Scientist: The target is a restriction endonuclease from Actinoplanes: MLADRVAALMRSGGWRHVTVTASMGNLGTDVVGVAADGRRWVLRCHRDPARLDPADVHRFADAVRQMRRAEVTMLVIAGTAPGPVLHAAAKAGVTVVDADSLSWWTSLQS

The starting minibinder is: MKKMTREEAAYILESLAKRSPKSTRKIAKKILKKFENSGKSPESTLKEFAKKTEGKGSLPELLEFMAKAKQIRLIKAA

Here is the predicted structure of the unmutated complex.
């Protein structure tokens, strides 16, 4: 659901080759696409920020690094990110998109 | 939306002026200059950018820089 919404926003926003990948064990689902500038985006969508911890961020960042083909790495959540998660994401080069940011994204494409 | 500061908006516009698609860089520079010389709100200013660059491929950079700027602000506030 969240990942399908993000994929729809990316497709209507001009990203190409948008693909939704099934959850890798937990409640997360990945969306991959290529922006108009040619940069590859990888977004992991989490429904429940209360179950997200710094270790999850590090695992995501490591998985993306192994792919070696992402220029933009984002963690999308349906709420507010805990402070420890924000710090871990910043250190790992992961950008956090919270519920407010997602709403703004939606409004820009309406 | 969220409480974007004037410093955040300037950072986002400066970043867009350097790294957005070539066709939108001058637009970012013009909007930044206008923003610095007025009392216009950060949010209205970025929406103006989004509207003036609609269809020119700068939406990804705008979203990226907005999310990064917010992340920095939230970390500083913690």

All structures and binding effects we discuss are computed, not measured.

The binder's Ala67, in helix 4, grazes target Thr95, Val96 and Val97, while its Gln71 hydrogen-bonds to the target backbone at Val94 and Val96. Would the A67R/Q71A variant hurt the binder's grip?

Colleague: Yes, it is predicted to weaken binding. The binder shifts, with Arg67 lying against target Val96 and Val97 and hydrogen-bonding to Val96 and Ser101, while Ala71 makes no lasting contact. Arginine may not repay the loss of glutamine, though either mutation could be responsible.

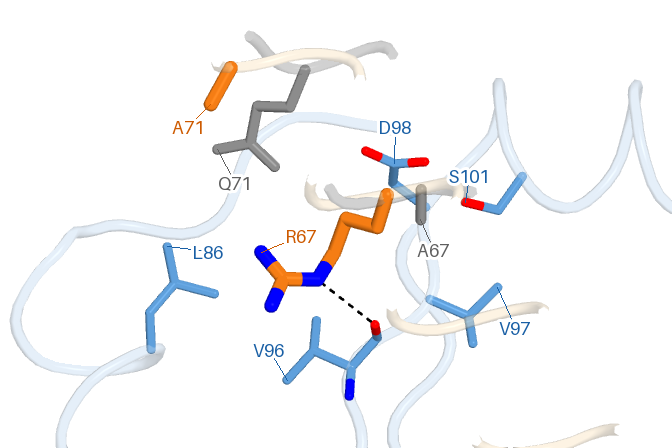
A67R/Q71A near target Val96, Val97 and Ser101, with the old binder overlaid on the new pose, old side chains gray, new ones orange and target residues blue. The close-ups each come from a single predicted structure, whose polar contacts are dashed; the discussion ignores those that don't recur across predictions.

Scientist: Further along helix 4, Leu74 and Ile75 rest on target Leu86, and Ile75 also meets target His87. How does binding shift, if at all, with L74I/I75V?

Colleague: Downward, in the prediction. Ile74 still meets target Leu86, but Val75 only skims target Ala90. The shorter valine probably leaves this patch less well covered.

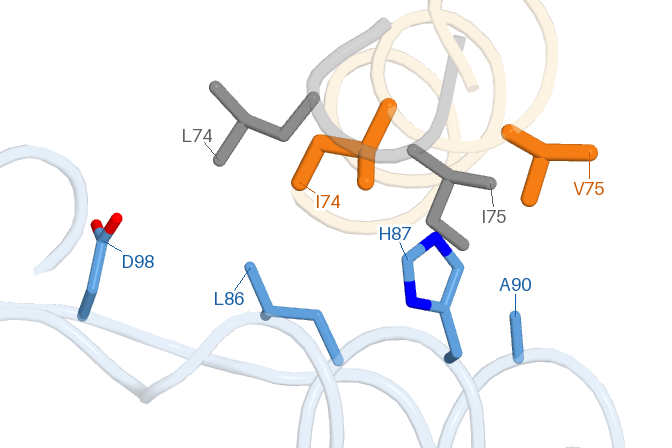
L74I/I75V beside target Leu86, His87 and Ala90.

Scientist: The binder's Lys70, also in helix 4, forms a salt bridge with target Asp98. With K70E, would the complex be more or less stable?

Colleague: Far less stable, as modelled, and no reliable bound arrangement emerges. Reversing the charge likely turns attraction to the aspartate into repulsion.

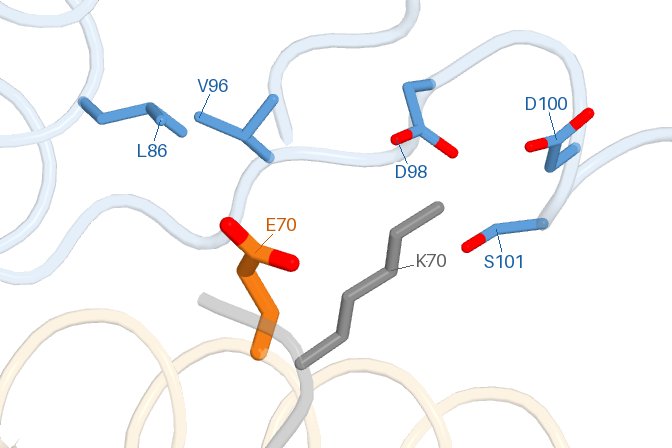
K70E overlaid on the parent pose, near target Asp98 and Asp100.

Scientist: Back to the binder's Leu74, against target Leu86. Is L74Y a gain-of-affinity mutation?

Colleague: No, it reduces predicted affinity. Tyrosine touches the same target leucine, so the contacts don't explain the loss.

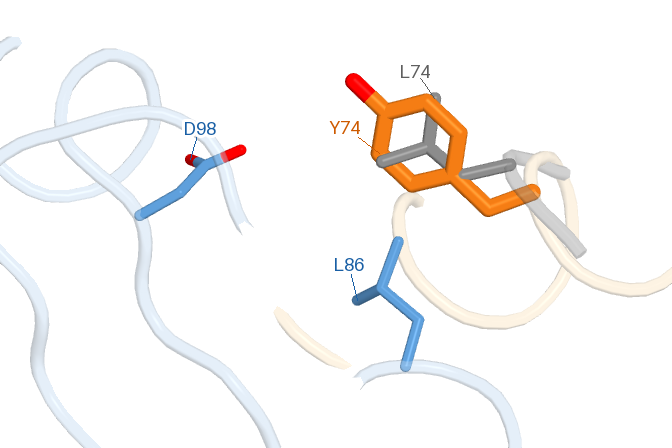
L74Y beside target Leu86 and Asp98.

Scientist: L46Y/L74T changes that same leucine along with Leu46, in binder helix 3, which has no steady target contact. Tell me plainly whether it helps or harms.

Colleague: It harms predicted binding badly, and the binder cannot be placed with confidence. Threonine offers target Leu86 less hydrophobic surface, and tyrosine might disturb the binder's fold, but their effects can't be separated.

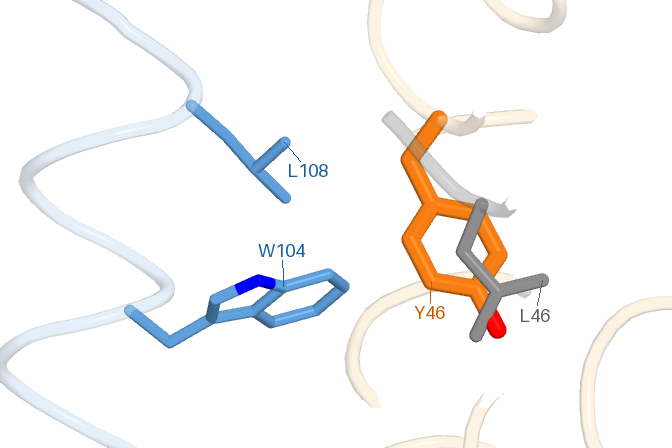
L46Y with target Trp104 and Leu108.

Scientist: In helix 3, Leu46 stays off the target and Ala50 just brushes target Leu108. Would L46A/A50S hurt the grip?

Colleague: Yes, the computed grip is far weaker, with no dependable pose. So little direct contact is at stake that I suspect lost support within the binder.

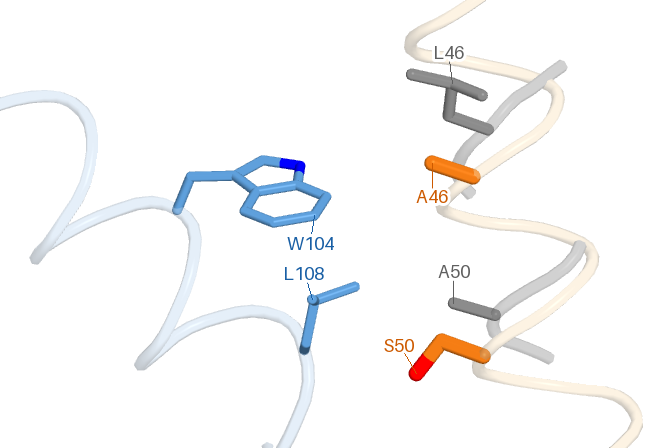
L46A/A50S with target Trp104 and Leu108.

Scientist: Pro60, early in binder helix 4, nestles against target Trp15, Ala35 and Trp41. Can you tell me how binding shifts with P60Y?

Colleague: It is expected to shift downward. Tyrosine keeps the same partners, so the contacts give no clear reason. Proline's compact, rigid ring may better suit both this aromatic surface and the start of a helix.

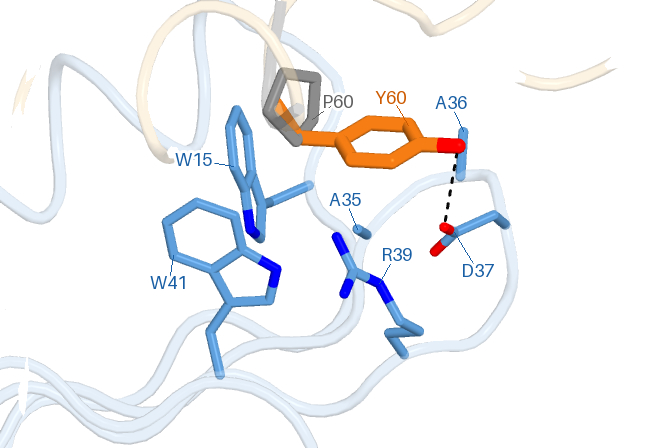
P60Y among target Trp15, Ala35 and Trp41.

Scientist: The binder's Lys47, in helix 3, has no persistent target contact, while Leu62, in helix 4, leans on target Leu108. Would K47E/L62R make the complex more or less stable?

Colleague: Much less stable, by prediction, with no convincing placement. Arginine may bring a charge into a hydrophobic contact, although the charge reversal at position 47 could contribute.

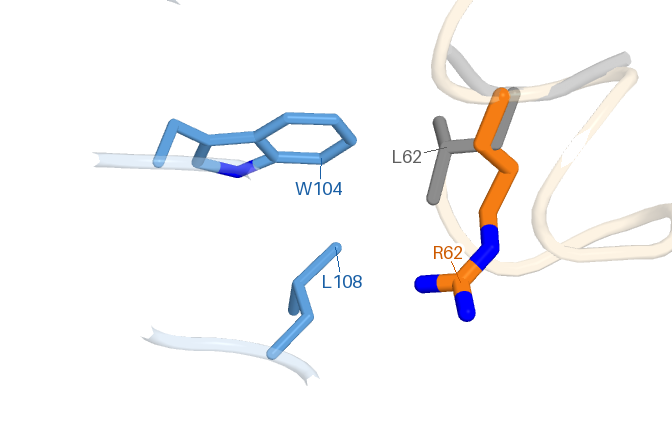
L62R near target Trp104 and Leu108.

Scientist: Arg19, in binder helix 1, has no steady target partner, and the terminal Ala78 grazes target His87. Does R19N/A78K gain affinity?

Colleague: No, predicted affinity is about unchanged, so the parent sequence stays. Asn19 remains unengaged, and Lys78 only brushes target Gly83 and His87. Both positions seem peripheral.

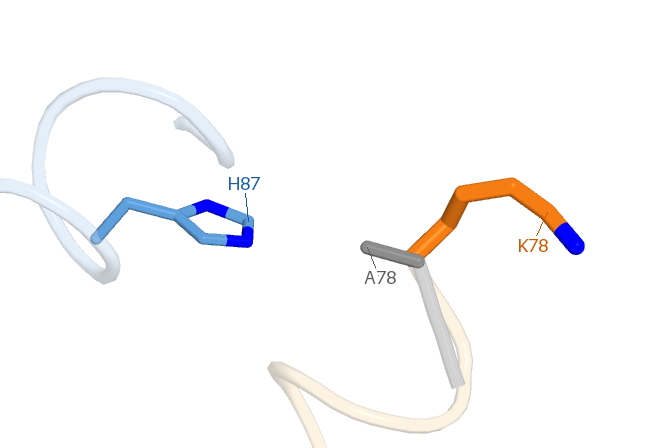
A78K beside target His87.

Scientist: In helix 4, Glu64 forms a salt bridge with target Arg39 and touches target Met74, while Ile75 covers target Leu86 and His87. Plainly, does E64Q/I75M help or harm?

Colleague: It harms modelled binding. Gln64 hydrogen-bonds to target Arg39 and meets target Val72 and Met74, while Met75 lies against target His87 and Ala90. Losing the charge pair, the Leu86 contact or both may be the cost.

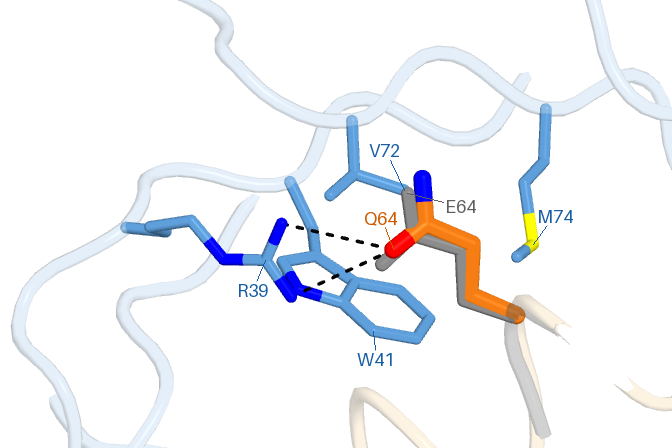
E64Q near target Arg39, Val72 and Met74.

Scientist: Take the binder's Leu62 alone, on target Leu108. Would L62S hurt the grip?

Colleague: Yes, predicted binding weakens sharply, and no trustworthy pose remains. Both small, polar serine and the earlier charged arginine variant fare poorly, suggesting that this position needs hydrophobic bulk.

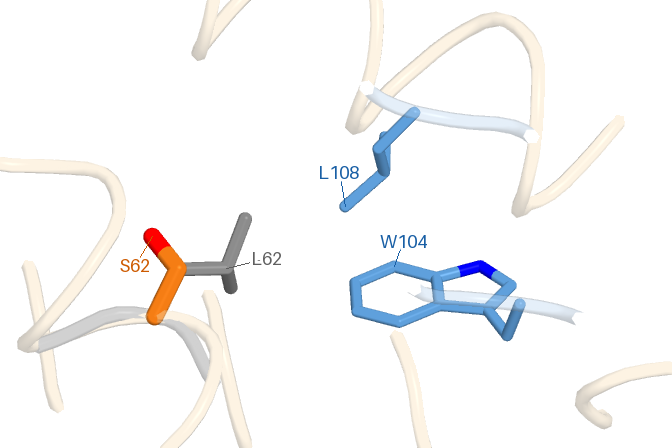
L62S near target Trp104 and Leu108.

Scientist: The binder's Ala67 lightly touches the target strand from Thr95 to Val97. How does binding shift, if at all, with A67Y?

Colleague: Steeply downward, as computed, leaving the binder's placement uncertain. There is probably too little room for a ring between helix and strand. That would also fit the shifted pose of the variant with arginine here.

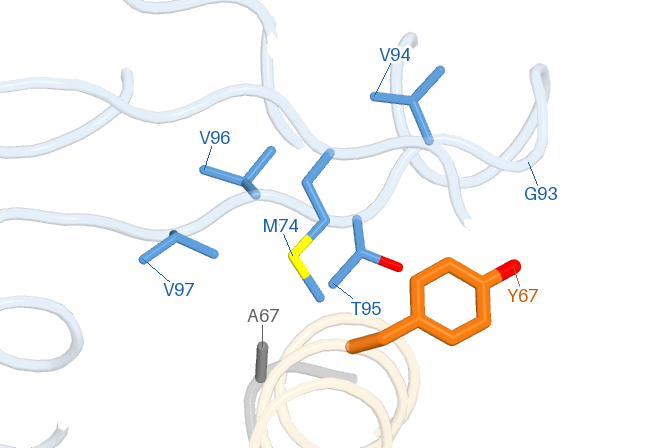
A67Y overlaid on the parent pose, near target Thr95, Val96 and Val97.

Scientist: Leu59, at the start of binder helix 4, sits against target Gly13, Trp15 and Gln109. If L59Q went in, would the complex be more or less stable?

Colleague: More stable, in the prediction, and this becomes the parent sequence. Gln59 fits against target Gly13 and Leu108 and hydrogen-bonds to target Trp105 and Gln109. Binder Leu63 also gains contact with target Met74, and binder Met66 with target Ser101. Glutamine probably suits this partly polar spot because it keeps similar bulk while making bonds that leucine cannot.

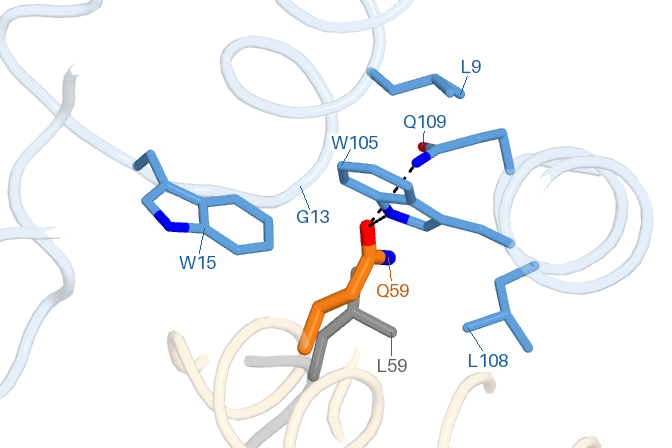
L59Q among target Gly13, Trp105, Leu108 and Gln109.

Scientist: In this parent sequence, Met1, in the opening loop, rests on target Asp100 and Trp104, and Ala50 skims target Leu108. Is M1S/A50G a gain-of-affinity variant?

Colleague: Yes, predicted affinity improves, and both mutations join L59Q in the parent sequence. Ser1 has no lasting target contact, and Gly50 still only skims target Leu108. Binder Lys47 now reaches target Ser107, while binder Met66 leaves target Ser101. Smaller side chains may let helix 3 settle closer, but neither mutation can be credited alone.

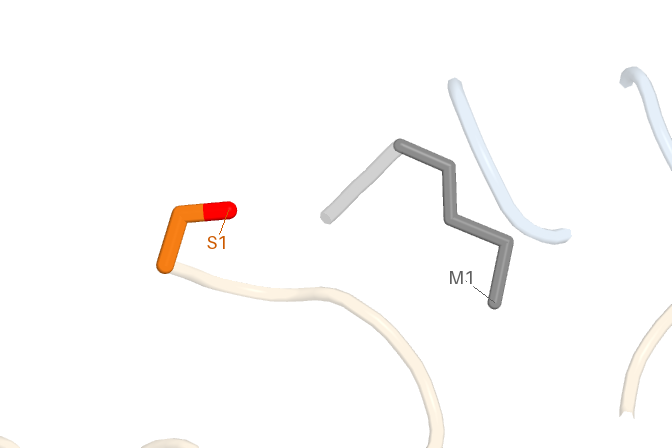
M1S, with the old binder overlaid on the new pose.

Scientist: In helix 4, Leu63 lies among target Trp15, Met74 and Trp105, and Lys70 pairs with target Asp98. Tell me plainly whether L63F/K70R helps or harms.

Colleague: It harms predicted binding. Phe63 meets target Trp41, Met74, Val97 and Trp105. Arg70 forms salt bridges with target Asp98 and Asp100 and touches target Trp104, which the binder's Lys2, Met4 and Glu8 also reach. But binder Gln59 loses its hydrogen bond to target Trp105 and its contact with target Leu108, and binder Lys47 leaves target Ser107. The larger side chains may displace contacts worth more than those they add.

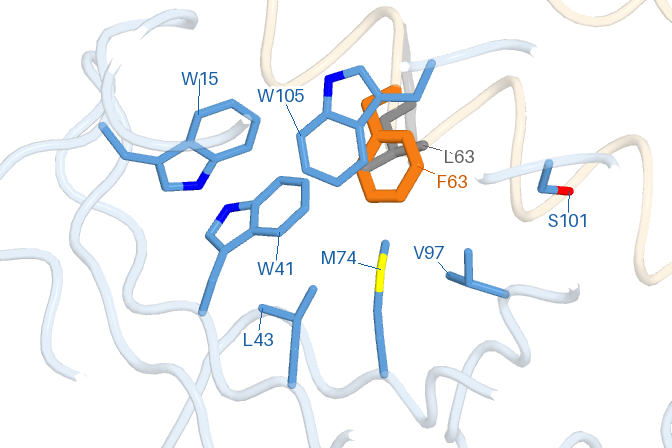
L63F among target Trp15, Trp41, Met74, Val97 and Trp105.

Scientist: K70R/I72K changes that same partner of target Asp98, plus Ile72, a helix 4 residue without steady target contact. Would it hurt the grip?

Colleague: Yes, binding is expected to weaken. Arg70 again pairs with target Asp98 and Asp100, and Lys72 stays unengaged, so the contacts don't account for it. Both Arg70 variants lose ground, hinting that lysine fits better, but each carries another mutation.

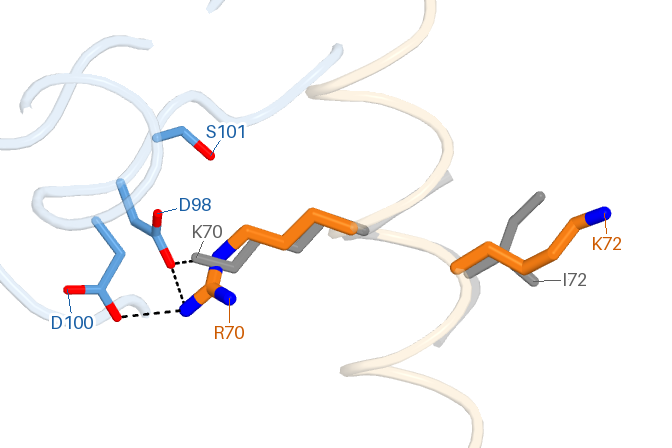
K70R/I72K near target Asp98, Asp100 and Ser101.

Scientist: The binder's Pro60 rests on target Trp15, Ala35 and Trp41, and its Gln71 bonds to the target backbone at Val94 and Val96. How does binding shift with P60D/Q71I?

Colleague: Far downward, by prediction, with no credible bound pose. Aspartate would put a charge on an aromatic patch near target Asp37, and isoleucine's side chain cannot hydrogen-bond. Either could explain the loss.

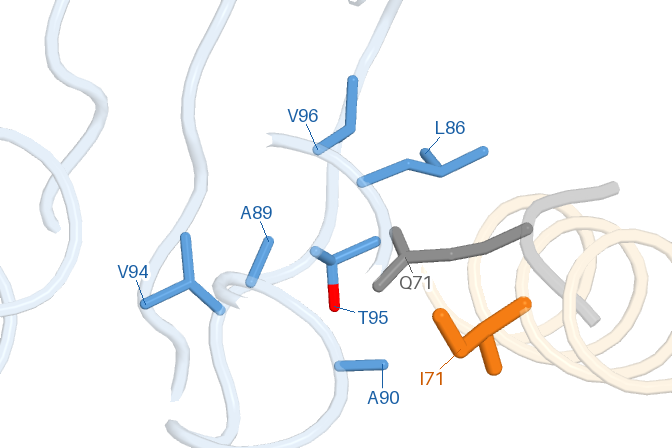
Q71I overlaid on the parent pose, near target Val94, Thr95 and Val96.

Scientist: Which design comes out best overall?

Colleague: The one carrying M1S/A50G/L59Q, which has a confidently modelled interface and is predicted to bind far better than the start: SKKMTREEAAYILESLAKRSPKSTRKIAKKILKKFENSGKSPESTLKEFGKKTEGKGSQPELLEFMAKAKQIRLIKAA

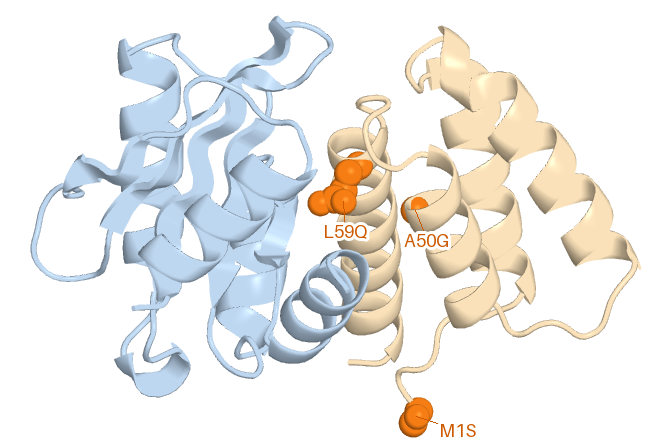
The final complex, with the target pale blue, the binder pale orange and the side chains changed by M1S/A50G/L59Q as orange spheres.

Scientist: So what does this target want from a binder?

Colleague: The predictions favor an interface carried by binder helix 4, with hydrophobic side chains of closely matched size. Pro60 and Leu63 fit the target's tryptophan-rich patch around Trp15, Leu62 and Met66 lie on target Trp104 in the final design, and Leu74 and Ile75 cover target Leu86.

They also favor polar groups where the target offers partners: binder Gln59 for target Trp105 and Gln109, Glu64 for target Arg39, Lys70 for target Asp98, and Gln71 for the target backbone. The case for Glu64 and Gln71 rests on paired mutations, as does that for keeping Leu46 and for combining Ser1 with Gly50.

On the binder, the predictions argue against bulk at position 67, negative charge at 70, polar side chains at 62, and tyrosine at 60 or 74. Extra contacts alone do not ensure better predicted binding, especially when they cost the binder contacts it already has.